Student: How does a binder grip a patch of beta strands and loops, where greasy side chains lie among polar ones and exposed backbone needs hydrogen-bond partners? That is the problem posed by this KTSC domain-containing protein from unclassified Acidobacteriota.

The target sequence is: MNLPIQYEGFVISGASRVYNFVVPDIHQGIRQFSVNIPSESFRSTHLKFQDGPAISYERVKQELTGELPAHAQLQIGDQDIAEYLERHYPRKHR

The starting binder, a nanobody, is: QVQLVESGGGSVQAGGSLRLSCAASGVTSSIIAIGWFRQAPGKQREFVAAIPWSGGNTYYADSVKGRFTITRDNAKNTMYLQMDSLKPEDTAVYYCNAFFRDSSGRPNNYWGQGTQVTVSS

Backbone model:
């Protein structure tokens, strides 16, 4: 059974874009997950603004399937971006 | 602080309908999302439906999709669950749950006391 992960949009908070999600949890009730992406990441990498919701969704999904307890305030770092770009924009050889 | 009071539970025959209400009071502007969970005796609690407090997309468990409709009345600070085409397996205590941030910005949940729904064959 897939958990519904509902994207609620983003806000700009200081030097970051914060992507918000609502997720039901049978033990704790309804939860909000927030994924922080530094604005610099959209300038210093090939990550585009249009990728923001997708990379954030994948990060929430990863957190929900990983080691408990699931943390509600999440960060996107260089490794997350590198893995995302490799899956979605694989480099061509030569 | 947010308080939740459920009502509308009762007994019906299979195929019937009920409408549950969850009235919110207190600092309701701090609510971010609100919804329903249910638990039958001896079973694990399960998610039923939820709606963002500001409006937006409703969320349903697969087992109730197409039969249940969640709505919200902003003027009354009340959430409703319209339950149609009820089945015996819908028998459970239904709990309202709200996600909010308290005055310090800390995430929190409030659970209602529950309302019994019984569906007979």
């Amino acid at each position: 059974m897939n958990l519904p992960i509902q994207y609620e949009g983003f806000v700009i908070s200081g030097a970051s874009r914060v992507y918000n999600f609502v997720v039901p949890d049978i033990h704790q009730g309804i939860r909000q997950f927030s994924v922080n992406i530094p604005s610099e990441s959209f300038r210093s990498t090939h990550l585009k603004f249009q990728d923001g919701p997708a990379i954030s969704y994948e990060r929430v999904k990863q957190e929900l399937t990983g080691e408990l307890p699931a943390h509600a305030q999440l960060q996107i770092g260089d490794q997350d971006i590198a893995e995302y770009l490799e899956r979605h924009y694989p480099r061509k050889h030569r | 602080q947010v308080q939740l009071v459920e009502s509308g539970g009762g007994s019906v025959q299979a195929g019937g309908s009920l409408r549950l209400s969850c009235a919110a009071s207190g600092v309701t502007s701090s609510i971010i999302a609100i919804g329903w969970f249910r638990q039958a005796p001896g079973k694990q609690r399960e998610f039923v439906a939820a709606i963002p407090w500001s409006g937006g997309n409703t969320y349903y468990a697969d087992s109730v999709k197409g039969r249940f409709t969640i709505t919200r009345d902003n003027a009354k600070n009340t959430m409703y669950l319209q339950m149609d085409s009820l089945k015996p397996e819908d028998t459970a205590v239904y709990y309202c749950n709200a996600f909010f941030r308290d005055s310090s910005g800390r995430p929190n949940n409030y659970w209602g006391q529950g309302t019994q729904v019984t569906v007979s064959s």

Tutor: Every structure and effect on binding here is computed from structure predictions, not measured. Numbering is sequential along each chain, with no antibody scheme, and residues are the binder's unless I call them the target's.

At the start, framework residues F37, Q44, F47 and W111 cover much of the target's P24 to I30 stretch and its P4. In CDR2, Y59 meets target Q6, E8 and V22. In CDR3, N97 and N109 hydrogen-bond to the target's I30 backbone, F99 lies against target I30, R31 and Q32, and R101 hydrogen-bonds to that Q32.

Student: Were the binder to carry P107->Y, how would it fare?

Tutor: Likely worse than the start, which remains the current lead. This CDR3 proline has no stable partner, whereas tyrosine reaches target A72. F47 and N109 add contacts, but R101 loses its hydrogen bond to target Q32, which may outweigh them.

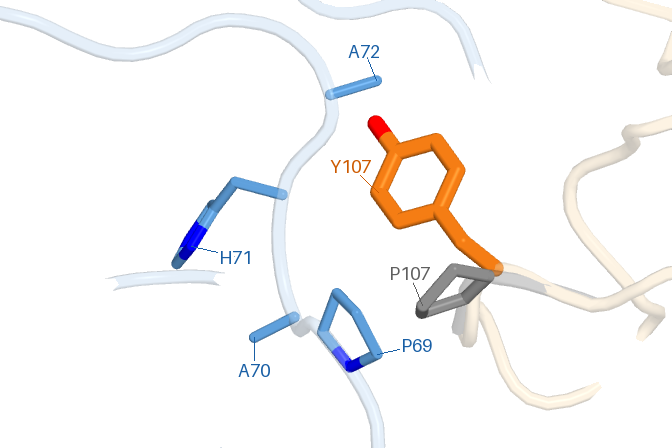
P107->Y near target H71 and A72, with the old side chain gray, the new one orange and target residues blue. Here and below, any dashes link polar atoms that lie close in one sampled model; the discussion ignores those that don't recur across predictions.

Student: Would ordering A50->F with N109->F give me a better binder?

Tutor: No, a far worse one is predicted. A50 in CDR2 only grazes target I30, while N109 bonds to its backbone. The variant cannot be placed reliably. Crowding or a lost hydrogen bond could be responsible, and I cannot separate the substitutions.

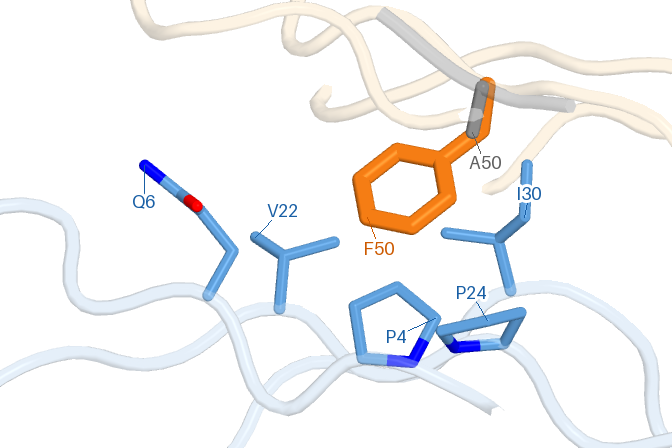
A50->F among target P4, V22, P24 and I30.

Student: Does N109->K alone hurt or help?

Tutor: It hurts predicted binding badly. No trustworthy pose emerges, so I can only infer that long, charged lysine is a poor replacement for a short, neutral amide against the target's I30 backbone.

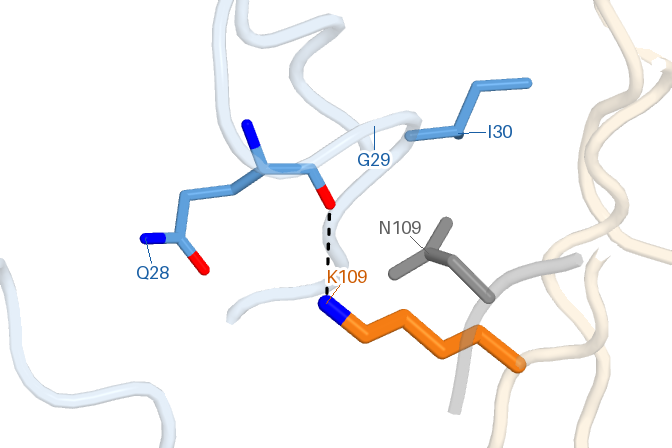
N109->K beside target Q28, G29 and I30.

Student: Does N97->R make this a weaker binder?

Tutor: Yes, much weaker, by prediction. N97 sits against target G29 and bonds to the neighbouring backbone. Glycine allows a close approach that may leave no room for arginine, though the variant's placement is too uncertain to confirm that.

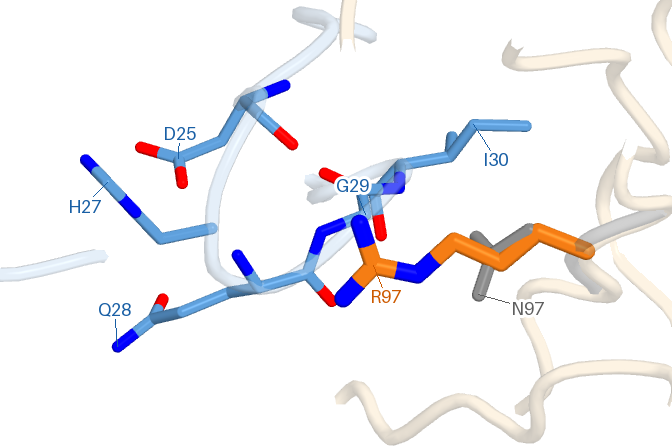
N97->R laid onto the earlier pose, near target D25, G29 and I30.

Student: How would P52->F fare against the current lead?

Tutor: Likely better, and it is carried forward. Proline in CDR2 merely brushes target E8, while phenylalanine rests on target Q6 and V22, taking over from Y59, which now meets target P4. N57 gains a hydrogen bond to target Q6, and A33 reaches target I30. Covering the exposed valine with a nonpolar ring plausibly helps.

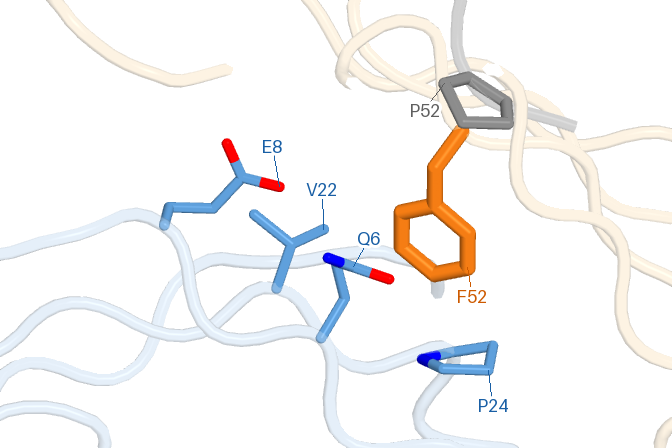
P52->F near target Q6, E8, V22 and P24.

Student: Would S54->Y with N109->H give me a better binder than I have now?

Tutor: No, it is expected to be far worse. In CDR2, S54 skims target E8, and tyrosine finds no lasting partner. In the current lead, N109 bonds to the backbone of target Q28 and I30 and lies against G29 between them; histidine hardly reaches that I30. I suspect those lost bonds, although both substitutions could contribute.

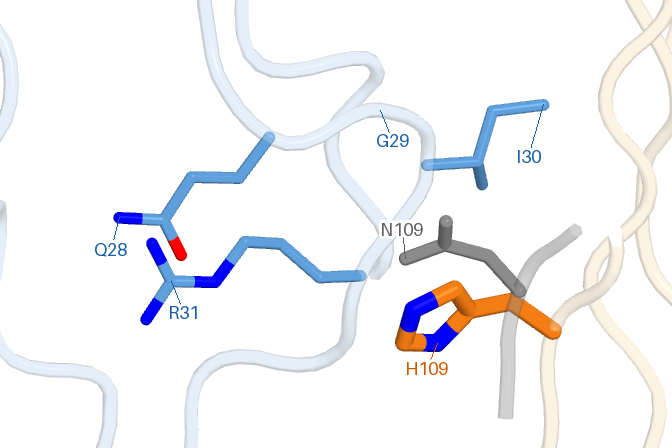
N109->H beside target Q28 through R31.

Student: Say whether N57->T with F99->L hurts or helps.

Tutor: It helps in the predictions, and both join the current lead. Threonine in CDR2 gives up the hydrogen bond to target Q6. Leucine keeps phenylalanine's contacts with target V22, I30 and R31, and P107 now meets target Q32. The smaller hydrophobe may fit more comfortably, but neither substitution can claim the gain alone.

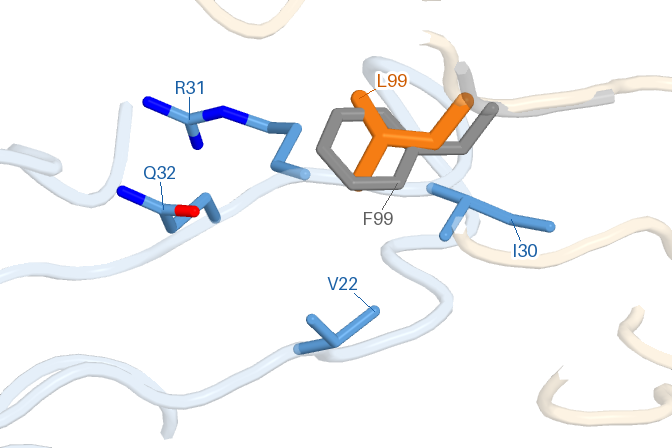
F99->L among target V22, I30, R31 and Q32.

Student: I wonder whether L99->H weakens the binder.

Tutor: Yes, predicted binding is far weaker. Histidine bonds to the target's I30 backbone but leaves its V22. R101 loses its bond to target Q32, and Q44 and F47 lose contacts too. A new hydrogen bond apparently cannot repay putting a polar ring on this greasy patch.

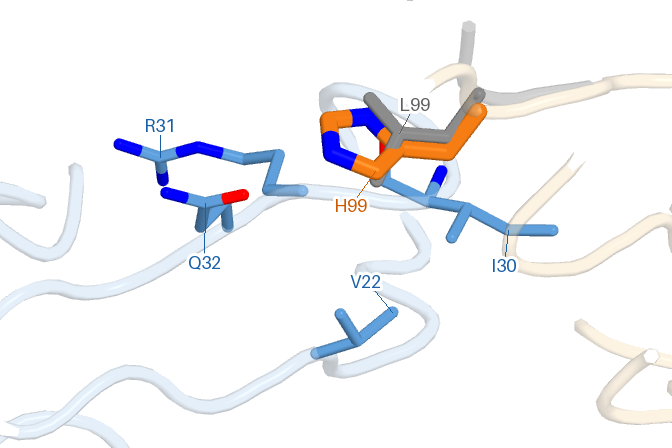
L99->H near target V22, I30, R31 and Q32.

Student: Were it to carry I34->L and L99->A, how would it fare?

Tutor: Likely far worse than the current lead. Position 34 in CDR1 grazes target I30 either way. Alanine at 99 keeps that I30 but loses target V22 and R31, and contacts shift elsewhere. Lost nonpolar coverage is my inference, though the pairing leaves it unproven.

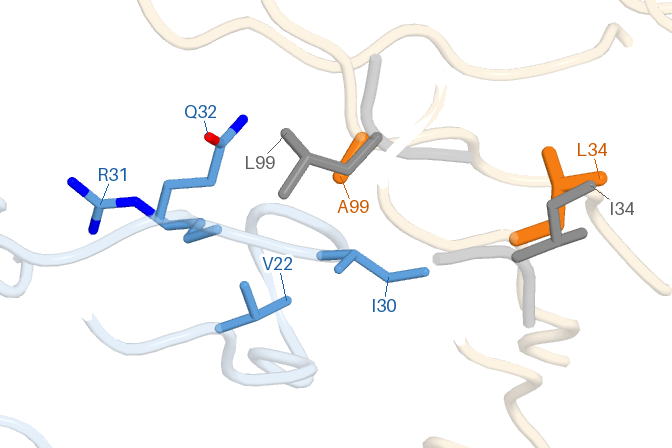
L99->A and I34->L with target V22, I30, R31 and Q32.

Student: Would ordering S29->V get me a better binder?

Tutor: No, an equivalent one is predicted, so serine stays. Neither side chain at this CDR1 position keeps contact with the target.

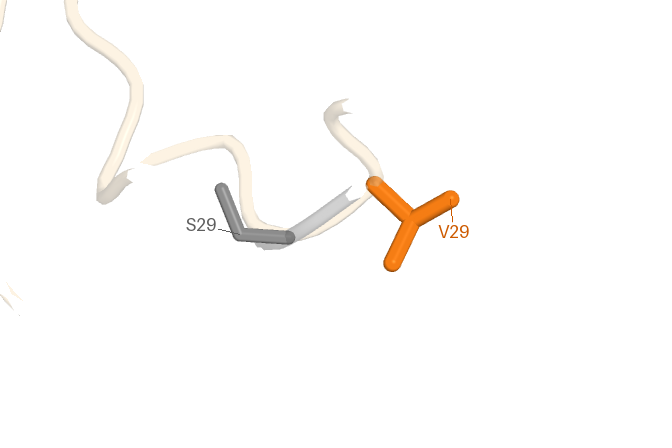
S29->V, with no target residue close enough to draw.

Student: Do F52->I and Y59->W together hurt or help?

Tutor: Neither, as modelled, so the current lead stands. Isoleucine keeps target Q6 and V22 but leaves target P4. Tryptophan drops tyrosine's bond to the target's N2 backbone and spreads from target P4 onto its Q6, V22 and P24. Gains and losses may cancel.

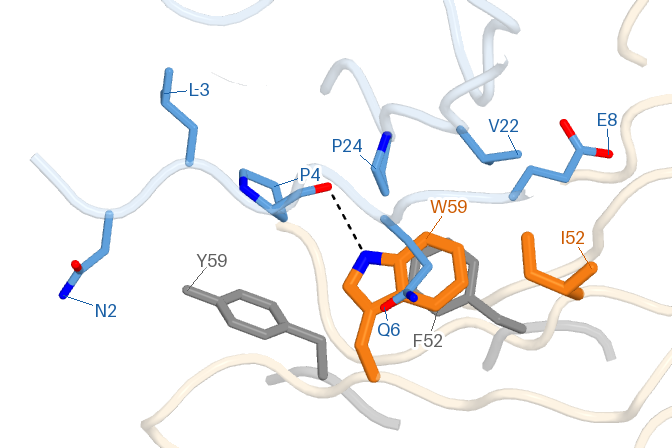
Y59->W and F52->I near target N2, P4, Q6, V22 and P24.

Student: Does N109->T make the binder weaker?

Tutor: Yes, it is predicted to be weaker. Threonine retains the bond to the target's I30 backbone, but loses the bond to target Q28 and the packing on target G29 and I30. Doing part of asparagine's job may explain why it costs less than lysine does.

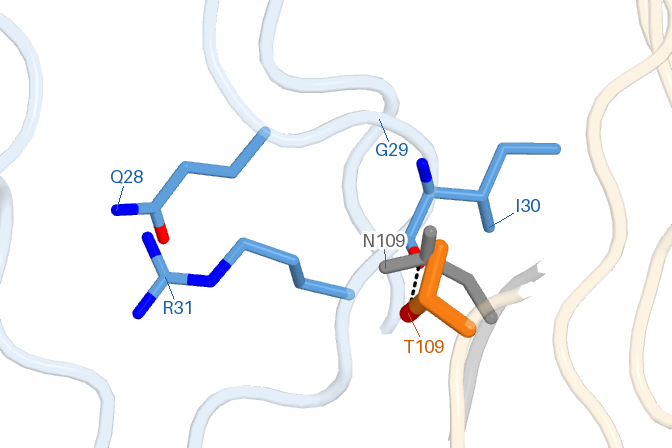
N109->T beside target Q28 through R31.

Student: How would N97->L with L99->I compare with the current lead?

Tutor: Likely far worse, with no dependable pose to inspect. Leucine's side chain cannot make N97's bond to the target's I30 backbone, and isoleucine branches differently where L99 covers target V22, I30 and R31. Either could matter.

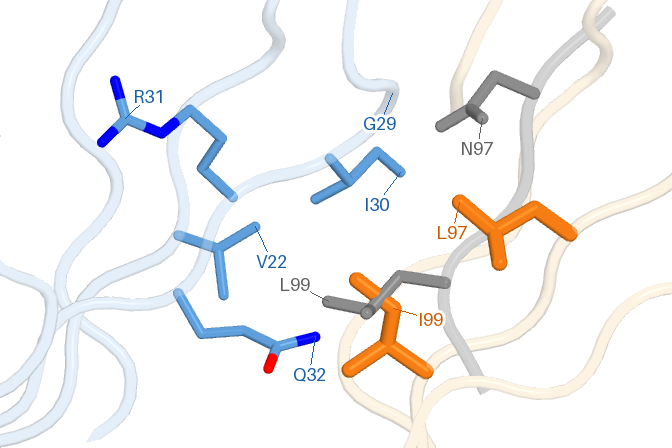
L99->I and N97->L near target V22 and G29 through Q32.

Student: Would A50->V give me a better binder?

Tutor: Yes, by prediction, and it enters the current lead. Alanine now has no consistent contact, while valine lightly touches target P4 and I30. It may fill a small gap, though such faint contacts explain little.

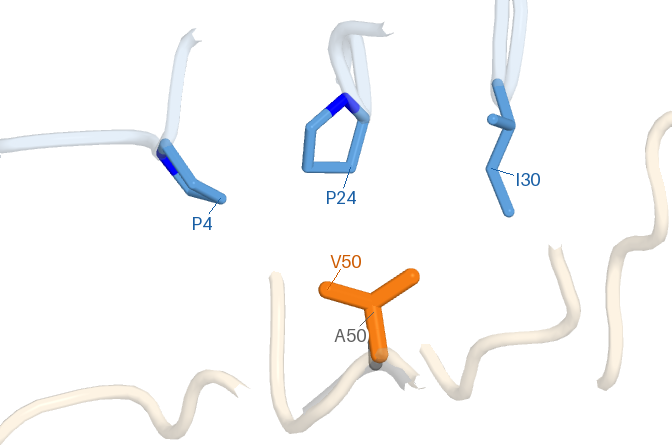
A50->V near target P4, P24 and I30.

Student: Say whether Y59->Q hurts or helps.

Tutor: Neither, in the predictions, and tyrosine stays. Both rest against target P4, suggesting that this contact needs no aromatic ring.

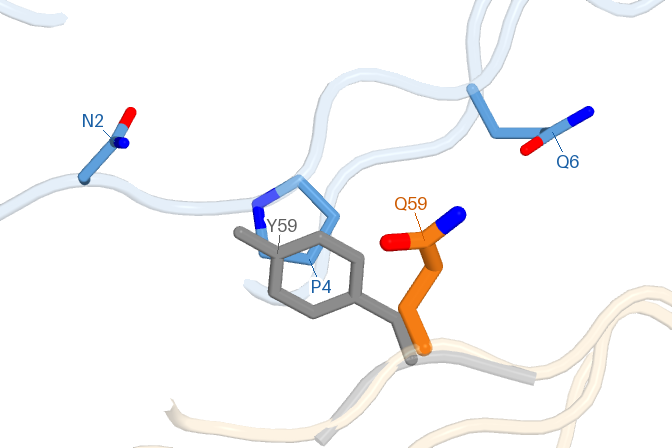
Y59->Q beside target N2, P4 and Q6.

Student: Might P107->N make it a weaker binder?

Tutor: Not weaker, just equivalent as computed, so proline stays. Packing against target Q32 gives way to a hydrogen bond with the same residue, apparently an even trade.

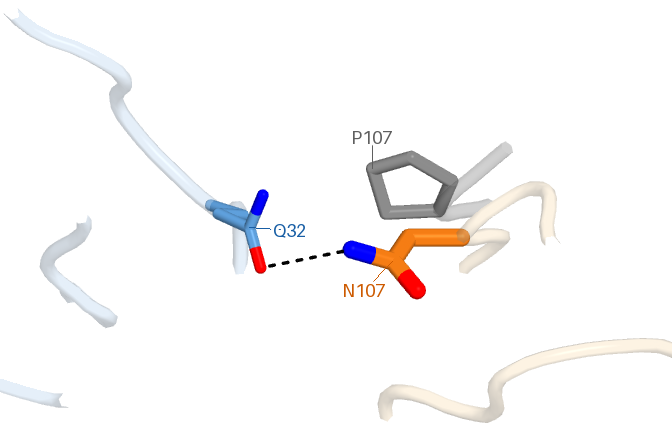
P107->N beside target Q32.

Student: Were the binder to carry I34->A, how would it fare?

Tutor: Likely better, making it the current lead. Both side chains only skim target I30. L99 gains target Q32, while F37 loses target P24 and F47 loses target P4. The nanobody may settle differently around a smaller residue, but the contacts do not explain the gain.

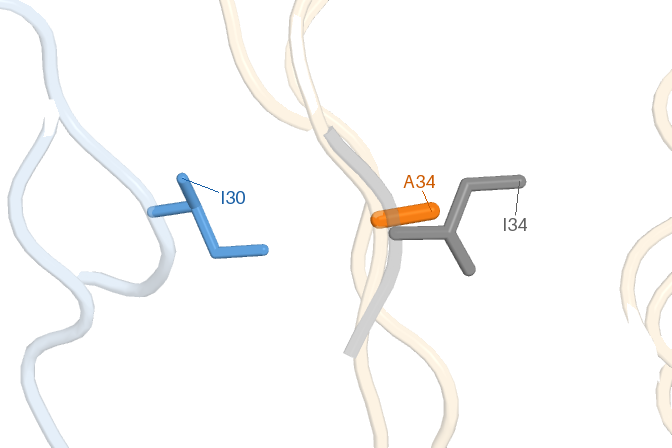
I34->A near target I30.

Student: Which design is best overall?

Tutor: The one carrying I34->A, A50->V, P52->F, N57->T and F99->L. It is predicted to bind far better than the start, with a confidently modelled interface.

Its sequence is: QVQLVESGGGSVQAGGSLRLSCAASGVTSSIIAAGWFRQAPGKQREFVAVIFWSGGTTYYADSVKGRFTITRDNAKNTMYLQMDSLKPEDTAVYYCNALFRDSSGRPNNYWGQGTQVTVSS

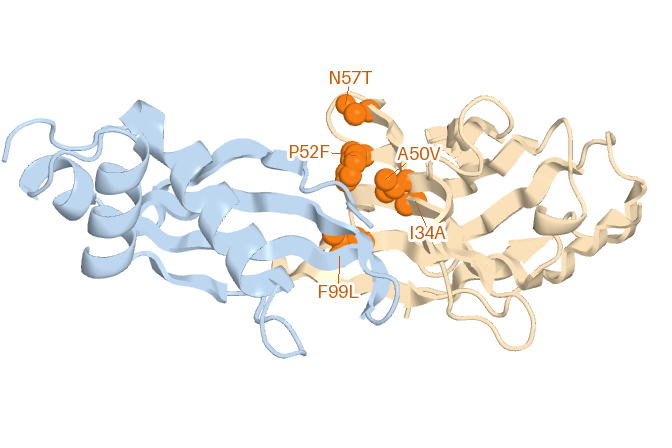
The whole final complex, with the target pale blue, the binder pale orange and side chains that differ from the start as orange spheres.

Student: So what does this target want from a binder?

Tutor: The predictions favor short, neutral amides at 97 and 109, hydrogen-bonding to the target's backbone around G29. Beside them they favor a substantial hydrophobe at 99, such as leucine, over target V22, I30 and R31, and a nonpolar group at 52, such as phenylalanine, over target Q6 and V22. Framework residues F37, Q44, F47 and W111, along with R101, complete the modelled interface, though no variant tests them.

At the margins, they favor valine at 50 and alanine at 34, and tolerate glutamine at 59 and asparagine at 107. They argue against tyrosine at 107, histidine and probably alanine at 99, and replacing either backbone-binding asparagine, especially with a long, positively charged side chain.